Researcher: What surface does the binder cover on this target, a 6-phosphogluconate dehydrogenase NADP-binding domain-containing protein from an unclassified Vulcanisaeta? The binder is a 93-residue minibinder.

Target sequence: MKFCIVGLGRMGRGIAVNLLGRGHVVYGYDVNKSVYQSLTNLGLRALNDASECPTDVDYVILALPTGNEVIDVLKQLHTKSTILDTTTMGIEELNEVLNTVNREGLNYLTVRLEGGPKQAE

Starting binder: NQEEYVFDFRMRSAKRILKLLAKEKDDDGDDDFRKMLRKFLKRLEKIEKEFEEYLKKNDDDDDKEELRRIMGLFEDLVQDFGKFILKRIFNDR

Modelled complex:
């Protein structure tokens, strides 16, 4: 499968490493380019901005610090792919995000992944 | 009320996504994935029915507790769905 990951902090990096290790195609973007070095060694296709996310990916995964950054990314995405957002947000932030989702016609769902994909122990 | 609006939008978005994913897999022949998505969809439809009944009531104090309970059912669904999707993504080669 193909994935686009926006946000390569602790959660996003963990998701990227796992997907790359399973032989998936993974595109990634973060404003902090220093995260790219280790991830590109694992096969990450580093992007210059979120708008470069290919439209044929199976999933777009967001792992961002705040709802404002989610909004900025959503405005750059022109995709019909399912967007799974792992960002922690308060209800006011989420309402603003959902207004953007509605205006852009995006297939968006928040997903709670507390403790990451390996939380089971 | 802003909380009710956000909750209603989240449920409608989840329903659309679940339907889309279940349809997309008919051609791929992944029946187990599609069956699980349909189970999530039935679970969501039950939550939607409870929310619709909640909106028909005009009681003040019971309404806040009932809304919180219904929202909790949805949060459990979202958590279970997240686990399911990640398991599929991480186990699929």
């Amino acid at each position: 499968m193909k994935f686009c990951i926006v946000g390569l902090g602790r959660m996003g990096r963990g998701i990227a490493v796992n997907l790359l290790g399973r032989g998936h195609v993974v595109y990634g973007y973060d404003v902090n380019k220093s995260v790219y070095q280790s991830l590109t060694n694992l096969g990450l296709r580093a992007l210059n901005d979120a708008s470069e996310c290919p439209t044929d990916v199976d999933y777009v995964i967001l792992a961002l610090p705040t709802g404002n950054e989610v909004i900025d990314v959503l405005k750059q995405l022109h995709t019909k792919s399912t967007i799974l957002d792992t960002t922690t947000m308060g209800i006011e932030e989420l309402n603003e995000v959902l207004n953007t989702v509605n205006r852009e016609g995006l297939n968006y769902l928040t997903v709670r992944l507390e403790g990451g994909p390996k939380q089971a122990e | 009320n802003q909380e009710e609006y956000v909750f209603d939008f989240r449920m409608r978005s989840a329903k659309r996504i679940l339907k889309l994913l279940a349809k997309e897999k008919d051609d791929d022949g992944d029946d187990d994935f599609r069956k699980m998505l349909r189970k999530f969809l039935k679970r969501l439809e039950k939550i939607e029915k409870e929310f619709e009944e909640y909106l028909k009531k005009n009681d003040d104090d019971d309404d806040k507790e009932e809304l919180r309970r219904i929202m909790g059912l949805f949060e459990d669904l979202v958590q279970d769905f997240g686990k399911f999707i990640l398991k599929r993504i991480f186990n699929d080669r």

Modeller: It covers a largely hydrophobic face of strands, loops and flanking helices. The binder's first helix lies along the target's helix carrying Ile91, Leu94 and Leu98, and reaches Asn107 to Thr110. Its third helix meets the target's Leu109, Leu113 and a patch around Leu19 and Tyr59. All structures and binding outcomes here come from prediction rather than measurement.

Researcher: Taking that binder as the template, our best design so far, what about Leu21 to Ile, Glu75 to Pro and Asn91 to Tyr together? Leu21 grazes the target's Tyr59 and Thr82, Asn91 grazes its Arg22, and Glu75 has no lasting contact.

Modeller: The combination is predicted to destabilize the complex, and no reliable pose emerges. Proline may disrupt the third helix, but the three effects cannot be separated.

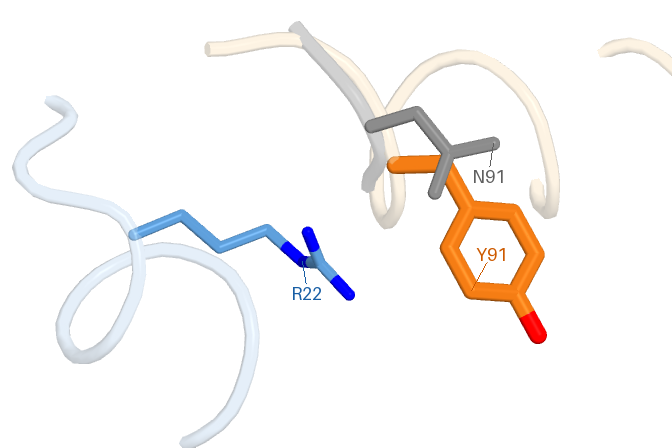
Asn91 to Tyr beside the target's Arg22, with the old side chain gray, the new one orange and target residues blue. Each close-up shows one of several predicted models, with close polar atoms joined by dashes; some don't hold up in repeat predictions, and the text doesn't count them.

Researcher: And Arg10 to Leu? The arginine rests on the target's Leu94 and hydrogen-bonds to its Thr110.

Modeller: The calculation disfavors it and cannot place the binder confidently. Leucine keeps hydrophobic character but lacks arginine's reach and polar tip, which may help position the starting helix.

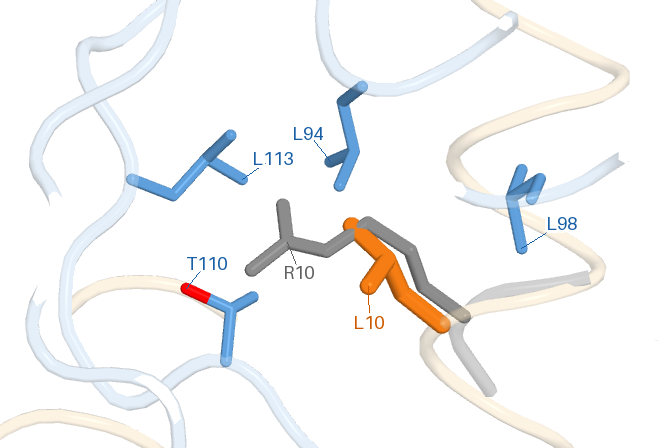
Arg10 to Leu near the target's Leu94, Leu98, Thr110 and Leu113.

Researcher: Consider Arg16 to Trp, Leu86 to Ile and Phe90 to Glu. On the target, Arg16 hydrogen-bonds to Asn107 and the Leu106 backbone, Leu86 contacts Leu113, and Phe90 lies against Asn18, Leu19 and Arg22, with a backbone hydrogen bond to the latter.

Modeller: This design is strongly disfavored by the calculation, with no dependable pose. Putting a charge in a hydrophobic patch and removing a polar anchor could both hurt, though no single mutation can be blamed.

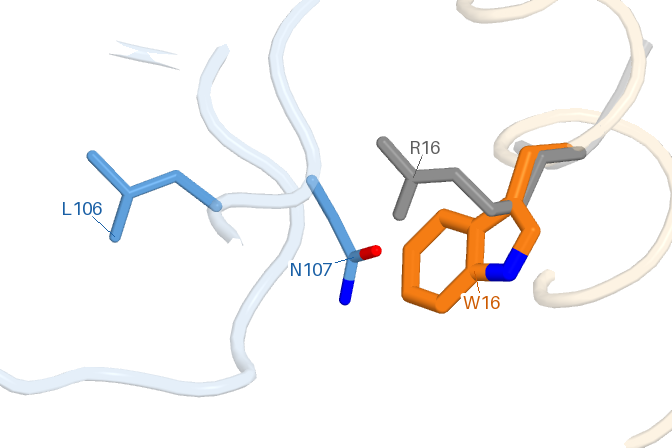
Arg16 to Trp, overlaid on the earlier design's pose, near the target's Leu106 and Asn107.

Researcher: What about Gly82 to Ser in the third helix? The glycine only brushes the target's Val111 and Leu113.

Modeller: It is predicted to stabilize the complex and joins the template. Serine contacts the target's Arg112 and hydrogen-bonds to its backbone, so a small polar group seems to suit this gap. Serine is also a better helix former than glycine. The binder's Phe90 trades packing on the target's Arg22 for Ile15 and Ala120.

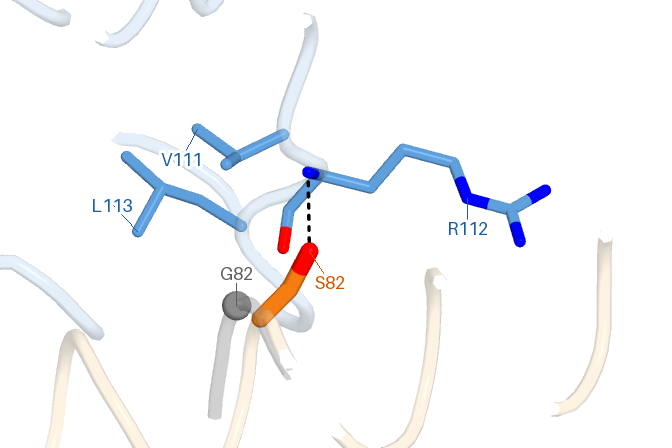
Gly82 to Ser beside the target's Val111, Arg112 and Leu113.

Researcher: How does Asn91 to Phe do alone? The asparagine still just skims the target's Arg22.

Modeller: It is disfavored by the calculation. The ring makes equally little contact, although the binder's Arg10 gains the target's Leu98. A large aromatic group may simply be left exposed here.

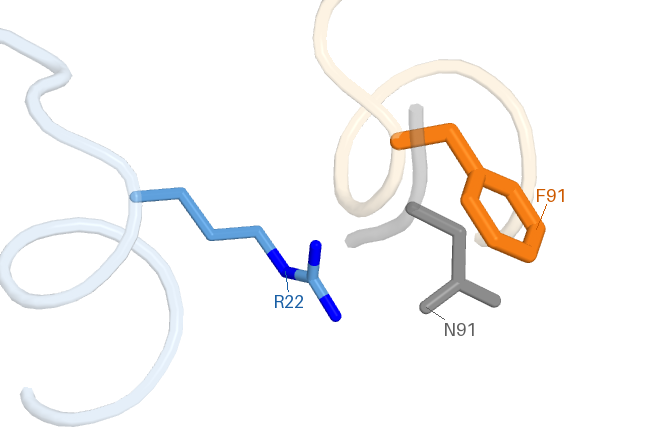
Asn91 to Phe beside the target's Arg22.

Researcher: And Ser13 to Gln, where the first helix lightly touches the target's Tyr108?

Modeller: Predicted stability is about the same, so serine stays. Glutamine reaches the target's Leu106 backbone with a hydrogen bond, but a salt bridge between the binder's Lys83 and the target's Glu114 disappears. The two may cancel.

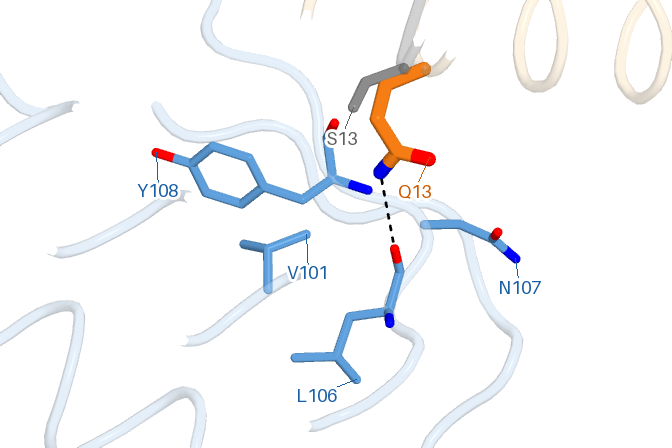
Ser13 to Gln near the target's Val101, Leu106, Asn107 and Tyr108.

Researcher: Leu20 has only marginal contact with the target's Thr82 and Asn107. What happens with Leu20 to Val?

Modeller: That is predicted to destabilize the complex. Valine makes no persistent target contact, and the binder's Phe90 loses the target's Ala120. Leucine's extra reach and greater helix preference probably count even at this edge.

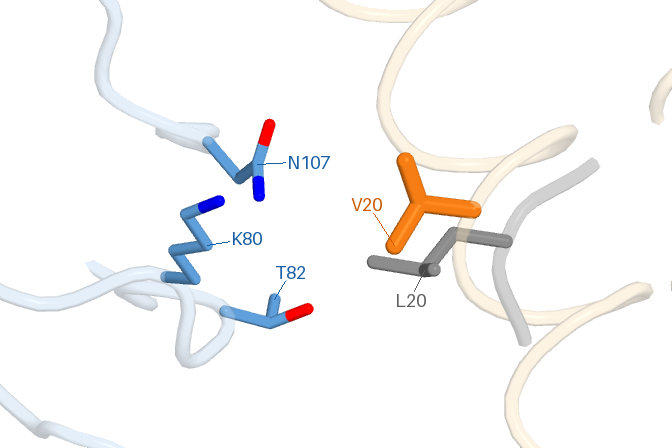
Leu20 to Val near the target's Lys80, Thr82 and Asn107.

Researcher: What of Val78 to His? This third-helix valine grazes the target's Thr110 and Arg112.

Modeller: The calculation favors it, and the template takes the histidine. It hydrogen-bonds to both the backbone and side chain of the target's Thr110. Its ring nitrogens apparently satisfy polar groups that valine cannot.

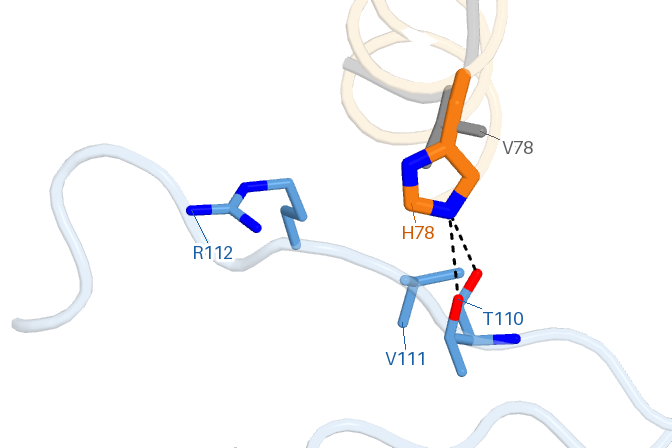
Val78 to His beside the target's Thr110, Val111 and Arg112.

Researcher: Suppose Arg16 to Phe is the only mutation. Arginine still hydrogen-bonds to the target's Asn107 and Leu106 backbone.

Modeller: The complex is predicted to be destabilized. Both bonds vanish, and the ring merely brushes the target's Asn107. This loop seems to want a hydrogen-bond donor, which a phenyl ring lacks.

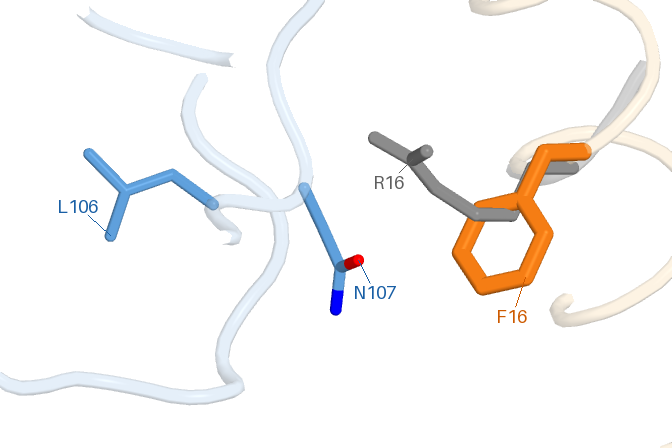
Arg16 to Phe near the target's Leu106 and Asn107.

Researcher: And Asp92 to Arg, in the binder's tail? In this template the aspartate hardly contacts the target's Arg22.

Modeller: The calculation is indifferent, so the template stands. The new residue bonds to the target's His24 through its own backbone, as aspartate does in the starting design. That bond needs no particular side chain, perhaps explaining why reversing the charge matters little.

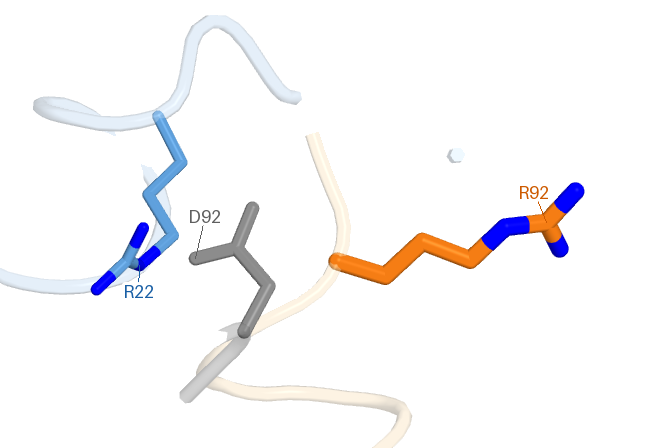
Asp92 to Arg near the target's Arg22.

Researcher: Phe9, in the first helix, sits against the target's Leu98, Val101 and Asn102. How does Phe9 to Tyr fare?

Modeller: It is disfavored by the calculation. Tyrosine adds hydrogen bonds to the backbone and side chain of the target's Asn102, keeps Leu98, but loses Val101. The new bonds may not repay the cost of taking a hydroxyl out of water.

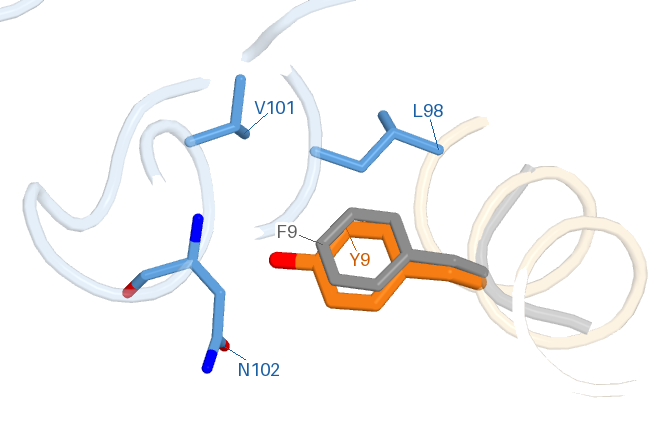
Phe9 to Tyr near the target's Leu98, Val101 and Asn102.

Researcher: What about Gln79 to Arg? This third-helix glutamine hydrogen-bonds to the target's Glu114.

Modeller: No real change in stability is predicted, and glutamine remains. Arginine loses that bond and sits near the target's Arg112, another positive charge. The contacts don't explain why this is tolerated.

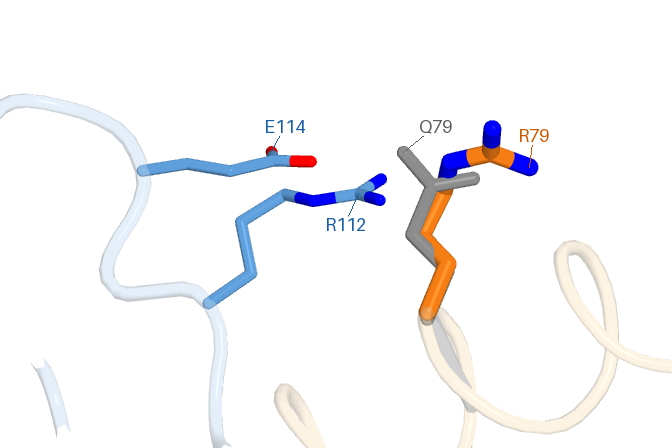
Gln79 to Arg near the target's Arg112 and Glu114.

Researcher: And Val6 to Ala, where the binder nestles against the target's Ile91, Leu94 and Asn95?

Modeller: It is neither favored nor disfavored, so valine stays. Alanine only skims the target's Asn95, and the binder's Tyr5 loses its contacts with Asn95 and Asn99. However, the binder's Arg10 gains the target's Leu94 and Leu98, while Phe9 shifts from its Asn102 to Asn99. Neighbors appear to compensate.

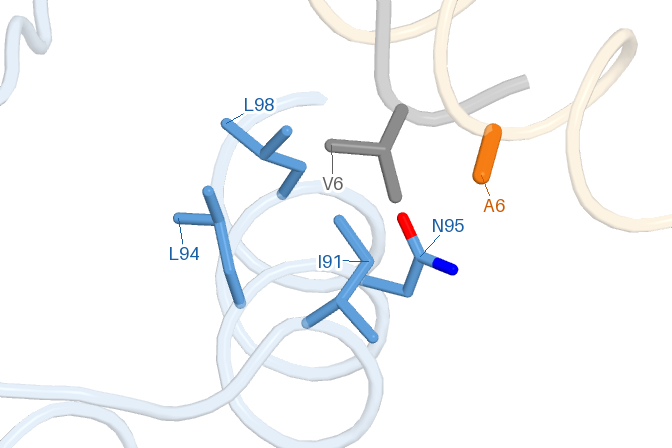
Val6 to Ala near the target's Ile91, Leu94, Asn95 and Leu98.

Researcher: Ile17, in the first helix, lies across the target's Asn107, Tyr108 and Leu109. What does Ile17 to Val do?

Modeller: The calculation favors it, and valine enters the template. It contacts the target's Thr82, Asn107 and Tyr108. The binder's Arg16 now packs against the target's Asn107 instead of hydrogen-bonding to it, and Tyr5 loses its bond to the target's Asn99. A smaller side chain may seat better, but the contacts give no clear reason.

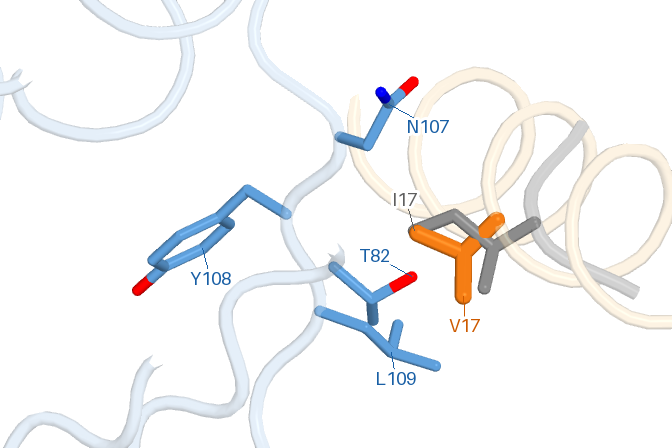
Ile17 to Val near the target's Thr82, Asn107, Tyr108 and Leu109.

Researcher: How about Ile85 to Met? This third-helix isoleucine leans on the target's Tyr59.

Modeller: Methionine is predicted to destabilize the complex. It keeps that contact, and Phe9 gains the target's Asn99, but the binder's Arg16, Val17 and Ser82 lose packing on the target's Asn107, Thr82 and Val111, respectively. The longer, flexible chain may disturb how both helices sit.

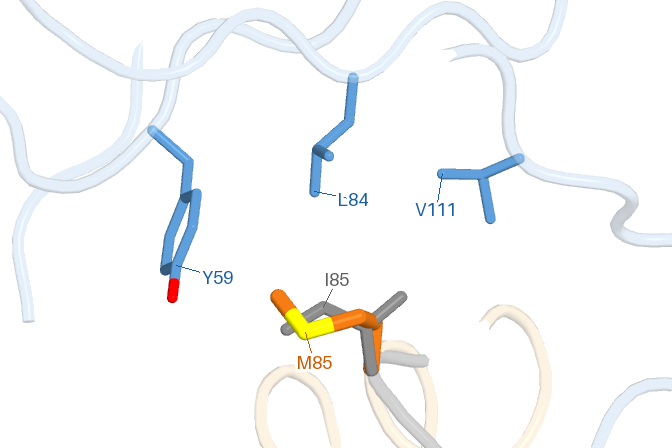
Ile85 to Met near the target's Tyr59, Leu84 and Val111.

Researcher: And Gln2 to Leu, at the start of the first helix? Glutamine now only grazes the target's Asn95.

Modeller: This mutation is predicted to stabilize the complex and is carried forward. Leucine settles against the target's Asn95, and the binder's Val6 picks up the target's Leu94. It probably extends the hydrophobic stripe between the two helices.

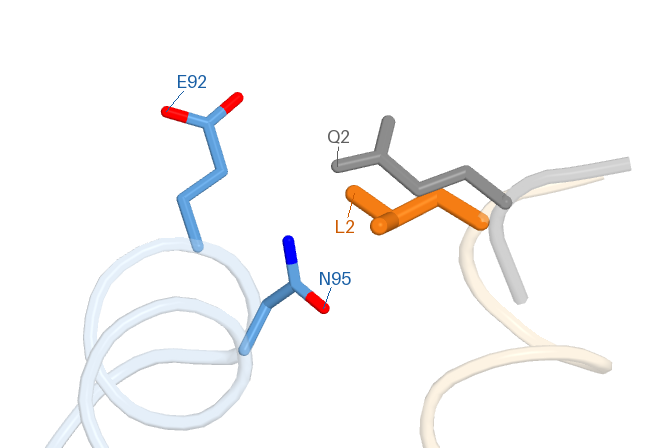
Gln2 to Leu near the target's Glu92 and Asn95.

Researcher: Take Arg16 to Lys, Phe81 to Leu and Asn91 to Val together. On the target, Arg16 now only brushes Leu106 and Asn107, Phe81 rests on Leu109, and Asn91 skims Arg22.

Modeller: The set is favored by the calculation, and all three join the template. Lysine hydrogen-bonds to the target's Gly105 and Leu106 backbones, leucine keeps its Leu109, and valine's backbone bonds to its Arg22. The binder's Leu2 and Ile85 also gain the target's Ile91 and Leu84, respectively. Lysine's amine plausibly suits the loop's carbonyls, but the credit cannot be divided.

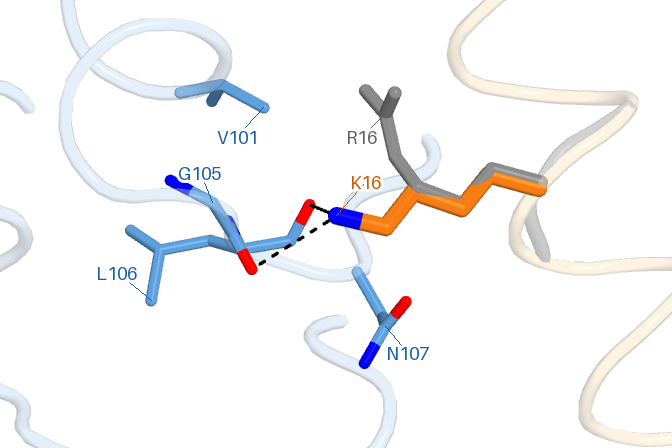
Arg16 to Lys near the target's Val101, Gly105, Leu106 and Asn107.

Researcher: What about Ile70 to Leu, in the third helix, with no sustained target contact?

Modeller: Predicted stability is essentially unchanged, and isoleucine stays. Leucine also remains clear of the target, so a conservative swap probably has little to affect.

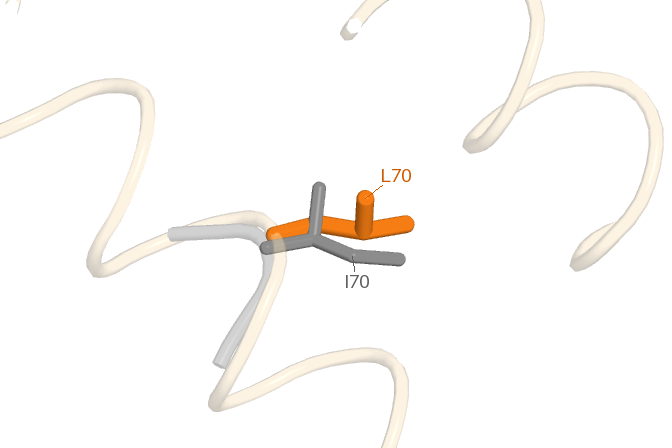
Ile70 to Leu, with no target residue close enough to draw.

Researcher: And Phe9 to Leu? The ring now contacts the target's Leu98 and Asn99.

Modeller: The calculation rates it about level, so phenylalanine remains. Leucine holds the target's Leu98 but not Asn99, and the binder's His78 loses packing on the target's Thr110. Together with the tyrosine result, this suggests that nonpolar character matters more than an aromatic ring.

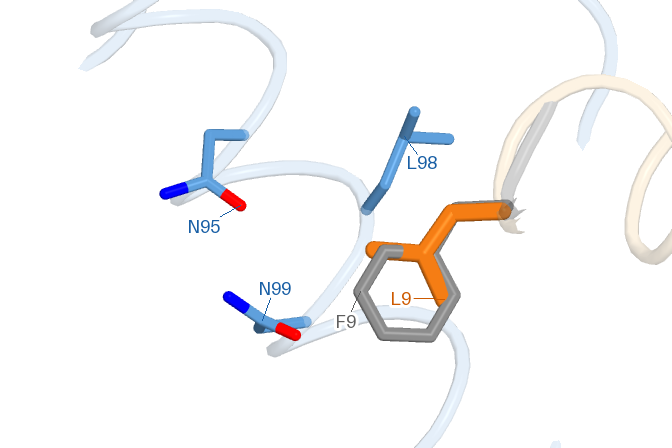
Phe9 to Leu near the target's Asn95, Leu98 and Asn99.

Researcher: Which design comes out best overall?

Modeller: The template carrying Leu2, Lys16, Val17, His78, Leu81, Ser82 and Val91. The calculation strongly favors it over the start and models its interface confidently.

Final binder: NLEEYVFDFRMRSAKKVLKLLAKEKDDDGDDDFRKMLRKFLKRLEKIEKEFEEYLKKNDDDDDKEELRRIMGLFEDLHQDLSKFILKRIFVDR

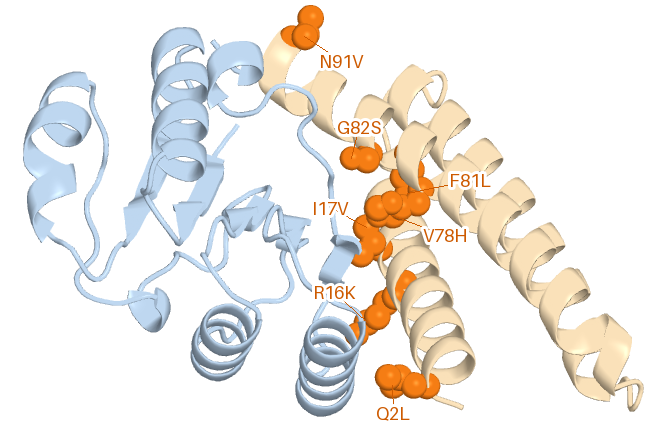
The whole final complex, with the target pale blue, the binder pale orange and side chains that differ from the start as orange spheres.

Researcher: What does this target want from a binder?

Modeller: The predictions favor hydrophobic packing interspersed with hydrogen bonds to the target's backbone. On the binder's first helix, nonpolar residues at 2 and 9 cover the target's helix from Ile91 to Asn99, with valine or alanine acceptable at 6. Arginine is preferred to leucine at 10, valine to isoleucine at 17, and leucine to valine at 20. Position 16 seems to suit a long, flexible donor facing the target's Gly105 and Leu106.

On the third helix, they favor histidine at 78 and serine at 82, bonding to the target's Thr110 and Arg112. The binder's Leu81, Ile85, Leu86, Ile89 and Phe90 supply the surrounding hydrophobic contacts, though most are not varied individually.

The predictions argue against phenylalanine at binder positions 16 and 91, tyrosine at 9 and methionine at 85. Proline at 75 and glutamate at 90 are suspect, but appear only in combinations. An added hydrogen bond is not always a predicted gain, especially when existing contacts are lost with it.